The surface that the binder covered was a patch of strands with loops around its edges, on a translation elongation factor-like protein from Candidatus Niyogibacteria, or possibly one domain of it. No binder described here was ever made or tested: structures and outcomes alike were computed.

The target's sequence was MAKDKPLGKVSHYFDKAMVAVIKLDGGLKVGDEVKFVKGEEEFSQTIDSMQIEHESIKSAKKGQETAVKVNQPAREGTLVYKA

The starting binder, a helical miniprotein of 94 residues, was VEEYAEDVEDLIEKLEKVEQSKEIIEAINDLKEIARMLKAGKGVPAKEVMRKIKKTIEKNVRNKKKGKFGKRGLQVIRYVLVLLNHILNVLKNQ

Modelled complex:
């Protein structure tokens, strides 16, 4: 499992839009499955779309912040792991 | 889309906490107008207003006015662009 190093961390979460902005420490692609973890709460989902600022993208890398639609709340500070 | 006003207001609060400049103050006022229109159920009429505001912000970021936002301000402004783009995409089909 990818528990040793998170792929990234949620830097901002839009509660009504259910969009999480993730600051990446590793690569992420549309189609990847990831796990969001904060405290005892966790959930997994496939990344169906990503944006950097206002443009849709299919892959993102370390150092970028990407916006993704999430199926459950991923509040600021949530850690993201590759599933 | 009226509920997205809450997401807009969260960003207004973040901007109010950063170093204030003419550009930050203008962004705050623009976002307050958007939030008001969304709360009033005027999402479709707000579409053109949001597009104009998004374009102005993008221009300011692109034309090396980044220092006028400050480091934290620029970060929050980037969140603004994400949100406006999301709302505009939702409204695209209406």
């Amino acid at each position: 499992m990818a528990k040793d190093k998170p792929l990234g961390k949620v830097s901002h979460y839009f509660d009504k839009a259910m969009v999480a902005v993730i600051k990446l420490d590793g690569g992420l692609k549309v189609g990847d499955e990831v796990k969001f973890v904060k405290g005892e709460e966790e959930f997994s989902q496939t990344i169906d779309s990503m944006q950097i600022e206002h443009e849709s993208i299919k892959s993102a890398k370390k150092g970028q912040e990407t916006a993704v639609k999430v199926n459950q709340p991923a509040r600021e500070g949530t850690l993201v792991y590759k599933a | 889309v009226e509920e997205y006003a809450e997401d807009v207001e969260d960003l207004i609060e973040k901007l109010e906490k950063v170093e204030q400049s003419k550009e930050i103050i203008e962004a705050i006022n623009d976002l307050k107008e958007i939030a008001r229109m969304l709360k009033a159920g005027k999402g479709v009429p707000a579409k053109e207003v949001m597009r104009k505001i998004k374009k102005t912000i993008e221009k300011n970021v692109r034309n090396k006015k980044k220092g006028k936002f400050g480091k934290r301000g620029l970060q929050v402004i980037r969140y603004v662009l994400v949100l406006l783009n999301h709302i505009l995409n939702v409204l695209k089909n209406q």

On the target's strands, Phe14, Val19, Val21 and Ala67 formed a nonpolar floor, bordered by Ser11, His12, Lys23 and Glu65. One loop carried Asp15, Lys16 and Ala17, and another Gln51, Glu53 and His54. The binder's first helix lay against the Lys16 loop, its third reached His54, and its fourth crossed the floor. Each round edited the best binder so far, the incumbent, and was judged against it.

Round one brought Lys64→Ile/Gln75→Arg/Val82→Ile, predicted to enhance affinity. Arg75 formed a salt bridge with the target's Glu65, which the glutamine had only grazed. Ile82, one carbon larger than valine, kept the target's Phe14, Glu53 and Ala67, reached Val21, and made a backbone hydrogen bond to Gln51. Ile64 merely brushed the target's Glu53. Charge pairing and fuller packing plausibly both helped, and all three edits entered the incumbent.

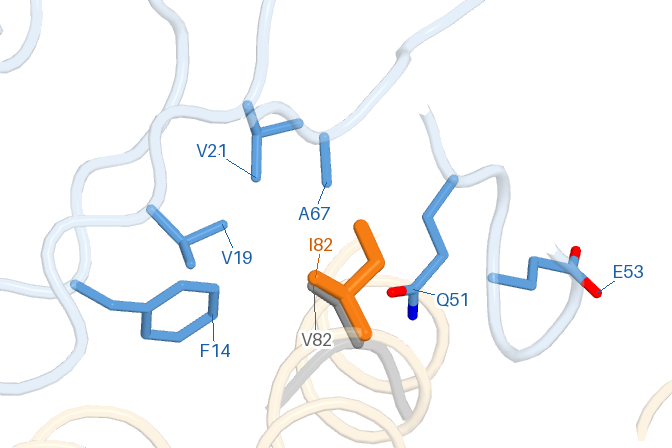
Val82→Ile among the target's Phe14, Val19, Val21, Gln51, Glu53 and Ala67, with the old side chain gray, the new one orange and target residues blue. Here and below, any dashes link polar atoms that lie close in one sampled model; the description keeps to bonds found in a majority of the models.

In round two, Glu6→Met/Asp7→Asn/Tyr79→Lys made the binder bind worse in prediction. Tyr79 had hydrogen-bonded to the target's Ser11 and Glu65 and rested on His12 and Val21; lysine kept only His12. Met6 lost the salt bridge to the target's Lys16, while Asn7 kept most of the aspartate's contacts. A flexible chain was probably a poor substitute for the ring, though the edits could not be separated.

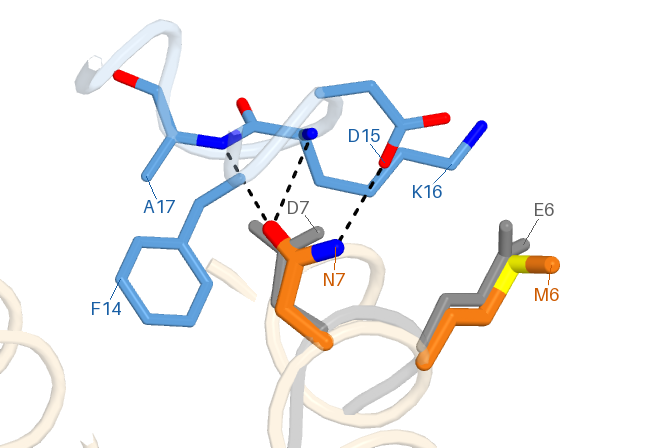
Asp7→Asn and Glu6→Met beside the target's Phe14, Asp15, Lys16 and Ala17.

Round three tried Glu6→Leu/Ile82→Glu, and modelled binding held steady. Leu6 still leaned on the target's Lys16, without a salt bridge. Glu82 gave up the target's Phe14 and Val21 but added hydrogen bonds to Gln51 and the backbone of Glu53. Polar contacts at the rim may have paid for lost packing on the floor. The incumbent stayed.

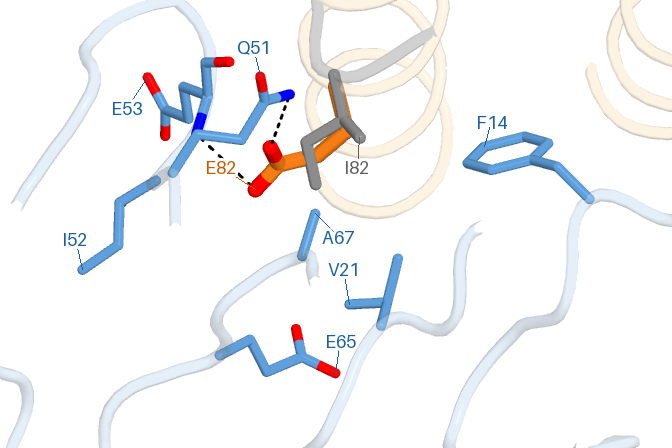
Ile82→Glu with the target's Phe14, Val21, Gln51, Ile52, Glu53, Glu65 and Ala67.

The prediction for Glu6→Trp/Tyr79→Gln, in round four, was a large loss of affinity. Trp6 lay against the target's Lys16 with no charge to offer, and Gln79 touched only His12, losing Val21 and both hydrogen bonds. Since the previous round had shed the same salt bridge without net cost, suspicion fell on the missing ring at binder position 79.

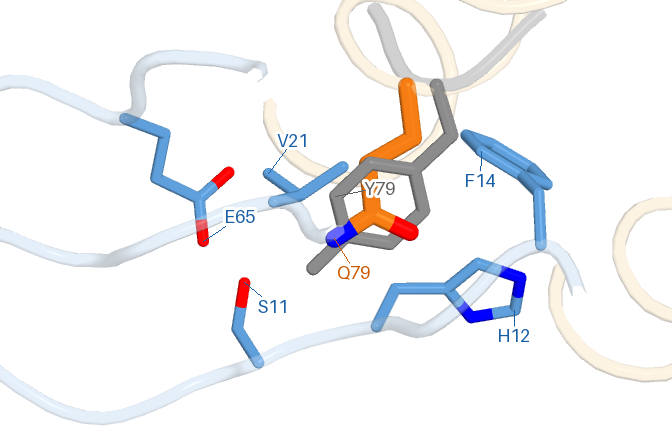
Tyr79→Gln facing the target's Ser11, His12, Phe14, Val21 and Glu65.

With Ile57→Gln/Ile82→Met in round five, the binder was expected to bind about as well as before. Gln57 nearly let go of the target's His54. Met82 traded the target's Phe14 for Glu65, and its backbone now bonded to that of Glu53. This site apparently accepted more than one arrangement, but a tie left the incumbent in place.

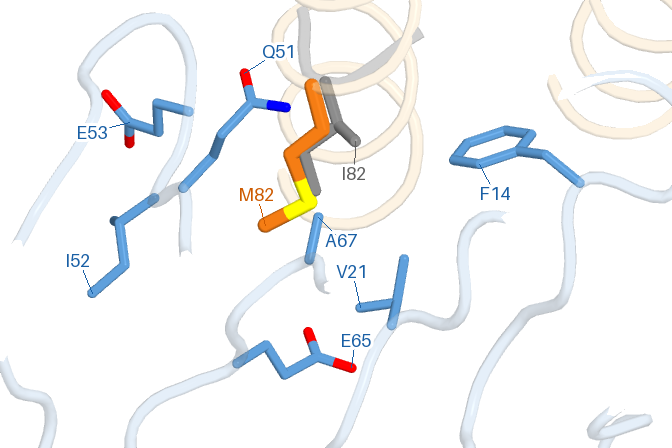
Ile82→Met with the target's Phe14, Val21, Gln51, Ile52, Glu53, Glu65 and Ala67.

Round six tried Val61→Glu/Arg78→Ser/Leu83→Met, and computed binding dropped. Arg78 had lain along the target's Glu53 and paired with its charge; the short serine did neither, and just skimmed Glu65. Glu61 added a hydrogen bond to the target's His54, and Met83 stayed on Phe14. The broken salt bridge was the most visible loss, though a new acid near this acidic rim may also have hurt.

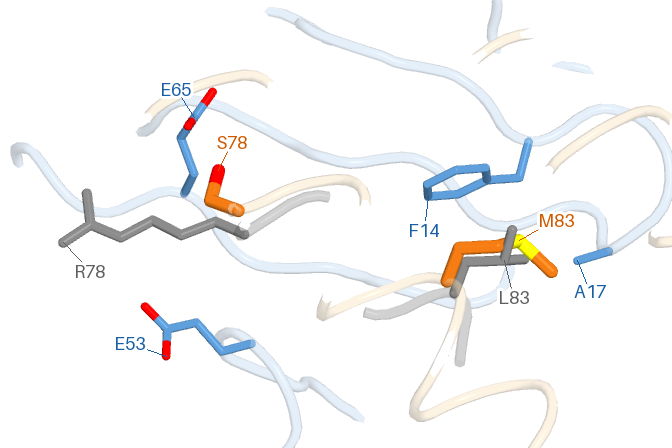
Leu83→Met and Arg78→Ser near the target's Phe14, Ala17, Glu53 and Glu65.

Round seven's Ile64→Thr/Ile82→Leu was predicted to reduce affinity sharply. Thr64 made no lasting contact, and Leu82 lost the target's Phe14 and the bond to Gln51. Elsewhere, the binder's Ile57 and Val61 left the target's His54, and Arg75 lost its salt bridge. Glutamate and methionine at 82 had also given up Phe14, so the wider loosening seemed the better explanation, whichever edit caused it.

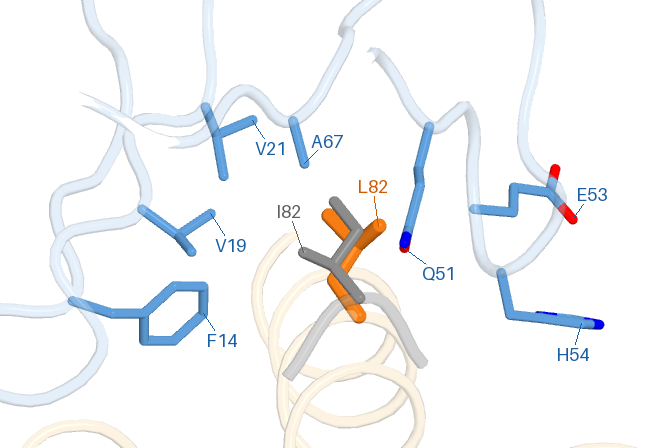
Ile82→Leu among the target's Phe14, Val19, Val21, Gln51, Glu53, His54 and Ala67.

In round eight, Val61→Thr/Arg75→Lys left the binder a poorer predicted partner. Thr61 sat on the target's His54 as valine had. Lys75 retained the positive charge, yet hardly reached the target's Glu65. Arginine is longer and can hydrogen-bond through several nitrogens, which may explain why charge alone did not preserve the bridge.

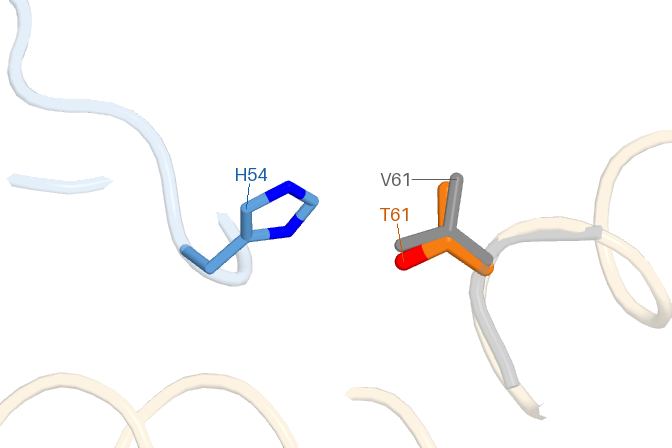
Val61→Thr against the target's His54.

Round nine tried Arg78→Asn/His86→Arg, and modelled binding fell. Asn78 still touched the target's Glu53, but a neutral amide could not form the salt bridge. His86 had covered the target's Ala17, Val19 and Lys69, whereas Arg86 kept only Val19. A long, charged chain probably suited that largely nonpolar corner less than a compact ring.

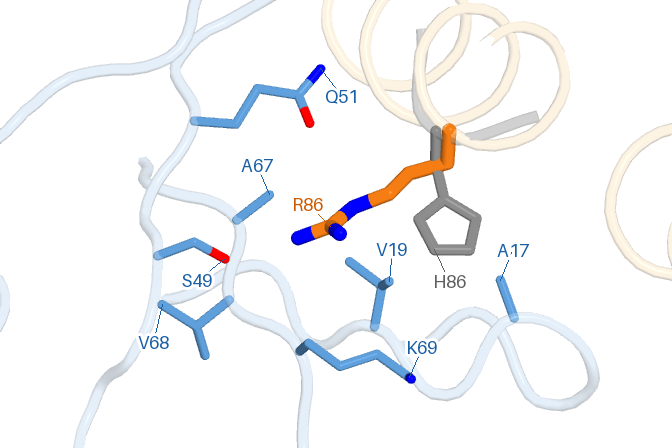
His86→Arg with the target's Ala17, Val19, Ser49, Gln51, Ala67, Val68 and Lys69.

For Tyr4→Leu/Leu11→Gly/Arg75→Phe, in round ten, the prediction was much lower affinity. Leu4 preserved the tyrosine's contacts with the target's Lys16 and Ala17. Gly11 had no side chain to lay on the target's Phe14, and Phe75 lost hold of Glu65. Either loss could have mattered, and glycine also tends to destabilize a helix.

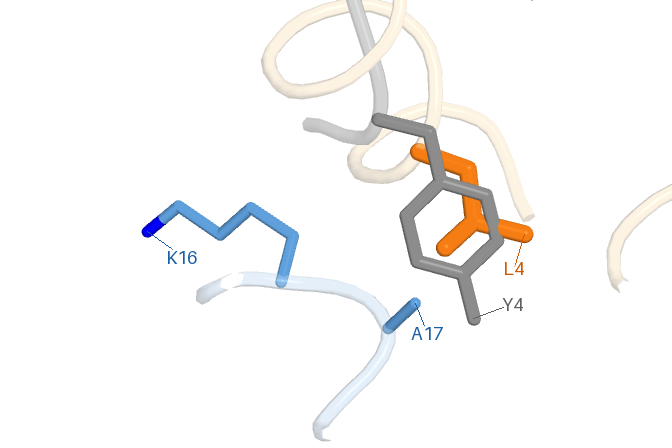
Tyr4→Leu beside the target's Lys16 and Ala17.

In round eleven, Glu6→Asn/Asp7→Phe/Asn85→His made predicted binding far weaker. The variant had no reliable placement on the target, so its contacts could not be read. In the incumbent, Glu6 paired with the target's Lys16, Asn85 touched Gln51 and His54, and Asp7 hydrogen-bonded to the backbone of Asp15, Lys16 and Ala17. A phenylalanine side chain could make none of those hydrogen bonds, a plausible cause.

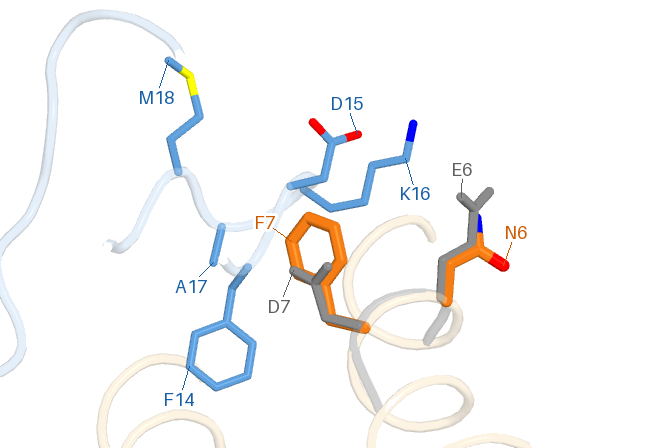
Asp7→Phe and Glu6→Asn, with the variant laid onto the earlier design's pose, near the target's Phe14, Asp15, Lys16, Ala17 and Met18.

Round twelve tried Glu6→Ile/Asp7→Glu, and computed binding dropped steeply. Ile6 all but left the target's Lys16, yet Glu7 kept the aspartate's contacts, backbone bonds included. The binder also lost contacts with the target's His12, Gln51 and Lys69. Perhaps the longer acid shifted the helix, but the contacts did not account for so large a fall.

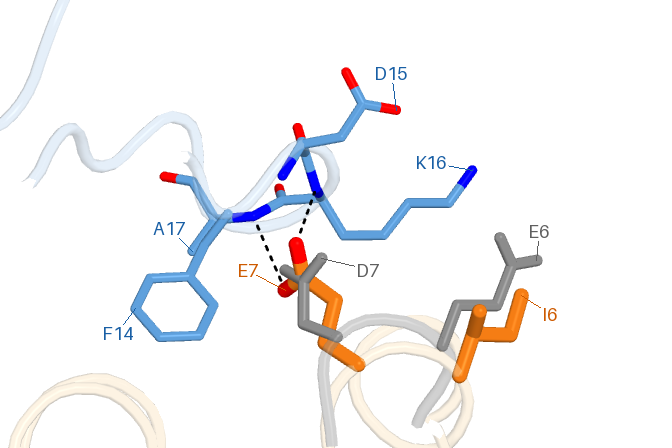
Asp7→Glu and Glu6→Ile at the target's Phe14, Asp15, Lys16 and Ala17.

Round thirteen's Arg78→Glu/Asn85→Tyr was predicted to reduce affinity. Tyr85 extended along the target's loop, adding Glu55 and a hydrogen bond to Ser56. Glu78, however, replaced a salt bridge with a negative charge close to the target's Glu53 and Glu65. That repulsion probably outweighed whatever the tyrosine offered.

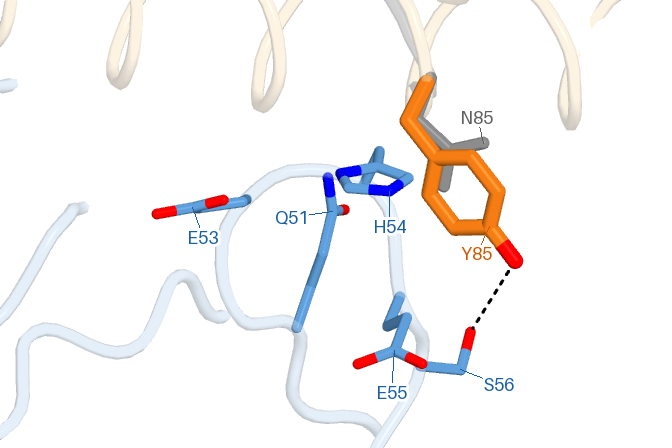
Asn85→Tyr along the target's Gln51, Glu53, His54, Glu55 and Ser56.

With Asp7→Trp/Lys14→Ser/Ile82→Tyr in round fourteen, the binder was expected to bind far worse. No trustworthy complex emerged. The edits removed the aspartate that held the target's loop, shortened the lysine that lay on its His12, and put a bulky ring where isoleucine had fitted the floor. Lost bonds and crowding were both possible reasons.

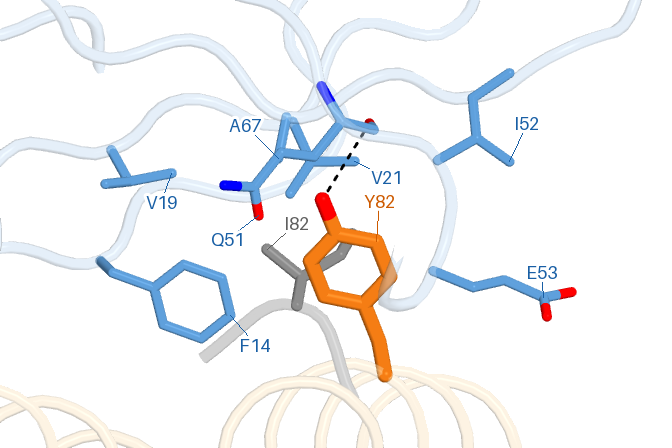
Ile82→Tyr with the target's Phe14, Val19, Val21, Gln51, Ile52, Glu53 and Ala67.

Round fifteen tried Leu74→Arg/Tyr79→Trp, and modelled binding rose. Trp79 spread across the target's Ser11, His12, Val21 and Glu65, giving up the hydrogen bond to Ser11 but keeping one to Glu65. The broader ring seemed to suit this partly polar edge. Arg74, like the leucine, had no lasting target contact, although an indirect contribution remained possible. Both edits joined the incumbent.

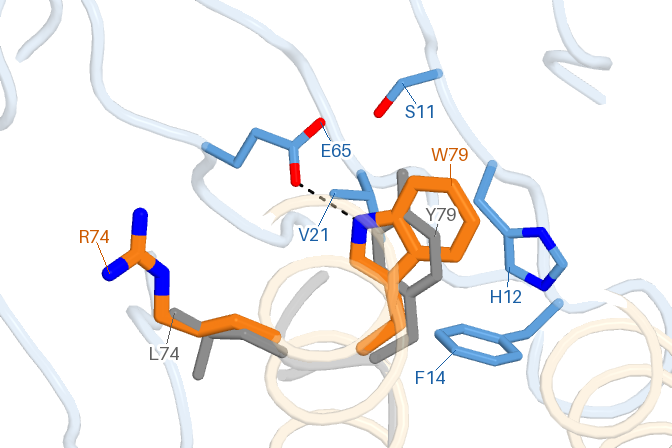
Tyr79→Trp and Leu74→Arg, shown with the target's Ser11, His12, Phe14, Val21 and Glu65.

In round sixteen, Glu6→Asp/Val61→Glu was predicted to lower affinity. The shorter Asp6 touched the target's Lys16 but lost the salt bridge. Glu61 stayed on the target's His54 while bringing its charge near Glu53 and Glu55. As in round six, an acid here accompanied a loss, consistent with repulsion from that loop.

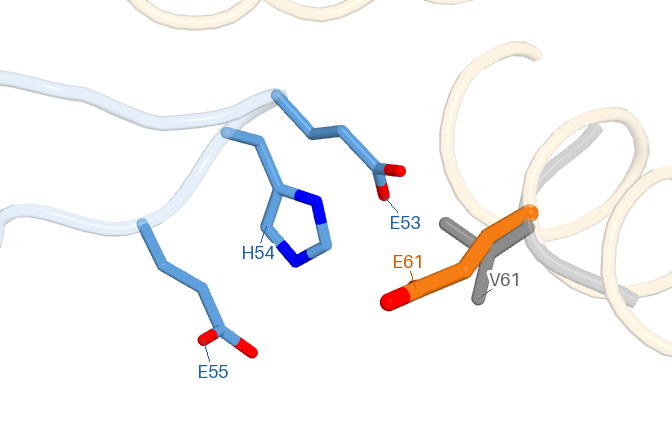
Val61→Glu near the target's Glu53, His54 and Glu55.

In round seventeen, Tyr4→Arg/Asp7→Val made the binder bind much worse in prediction. Arg4 came away from the target's Lys16 and Ala17. Val7 touched both, but lost Phe14 and all the loop hydrogen bonds. Farther along, the binder's Leu11 and Lys14 lost their contacts too, suggesting that the first helix had slipped from its anchor.

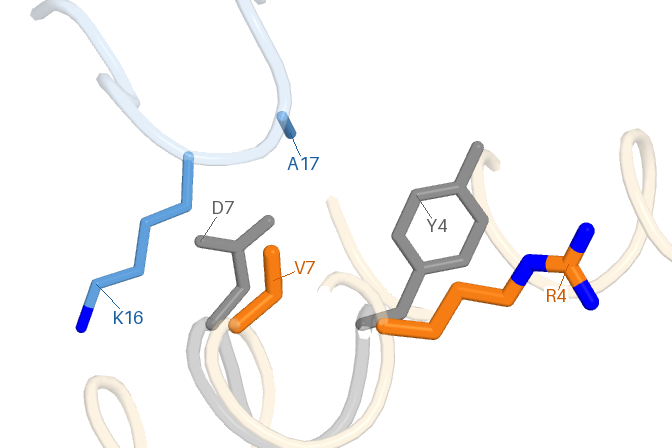
Asp7→Val and Tyr4→Arg by the target's Lys16 and Ala17, with the old binder laid onto the new pose.

Round eighteen tried Leu83→Ile/His86→Phe, and computed binding rose. The partners were unchanged: Ile83 lay on the target's Phe14, and Phe86 on Ala17 and Val19. A nonpolar ring may have suited those small nonpolar side chains better than histidine, but the contacts alone did not explain the gain or assign it to either edit. Both were kept.

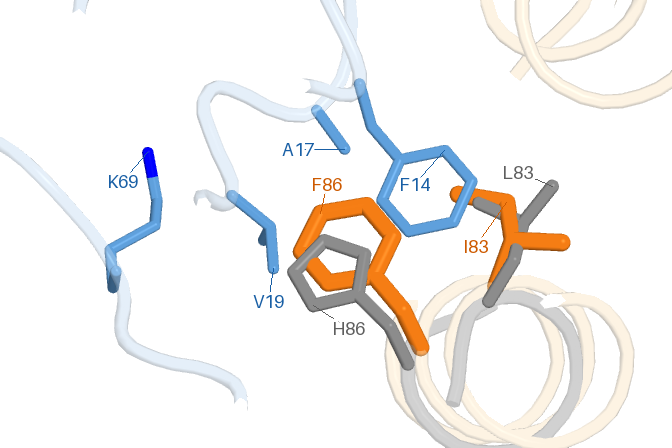
His86→Phe and Leu83→Ile with the target's Phe14, Ala17, Val19 and Lys69.

That incumbent was the best design overall, with a confidently modelled interface and far better predicted binding than the start. It carried Lys64→Ile/Leu74→Arg/Gln75→Arg/Tyr79→Trp/Val82→Ile/Leu83→Ile/His86→Phe.

Its sequence was VEEYAEDVEDLIEKLEKVEQSKEIIEAINDLKEIARMLKAGKGVPAKEVMRKIKKTIEKNVRNIKKGKFGKRGRRVIRWVLIILNFILNVLKNQ

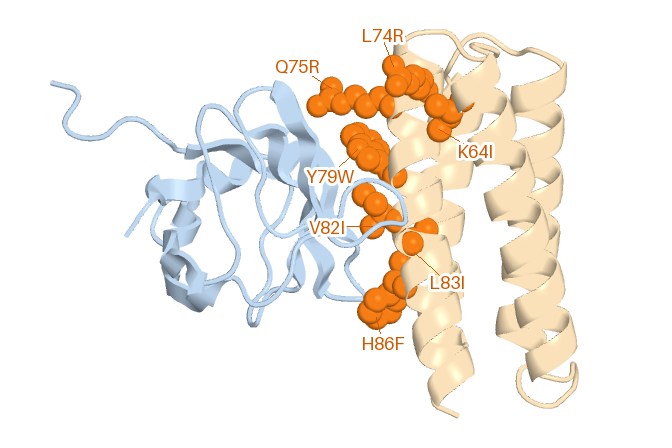
The whole final complex, with the target pale blue, the binder pale orange and side chains that differ from the start as orange spheres.

So what did this target want? Every round combined edits, which made each preference an inference. On the floor, the predictions favored nonpolar cover: the binder's Leu11, Ile82 and Ile83 around the target's Phe14, Phe86 over Ala17 and Val19, and a broad aromatic, Trp79, over His12 and Val21. Binder position 82 also tolerated methionine or glutamate, while leucine and tyrosine appeared only in much poorer variants.

At the edges, the predictions favored the binder's Asp7 against the backbone of the target's Lys16 loop, with Tyr4 and Glu6 alongside, although the Glu6 salt bridge looked dispensable. They favored Arg75 and Arg78 opposite the target's Glu65 and Glu53, even with Arg75 close to the target's Lys23, and a small nonpolar Val61 on His54. They argued against acids at binder positions 61 and 78, flexible polar chains at 79, arginine at 86, glycine at 11, and replacing either Asp7 or the two bridging arginines, even with their nearest chemical relatives in the cases tried.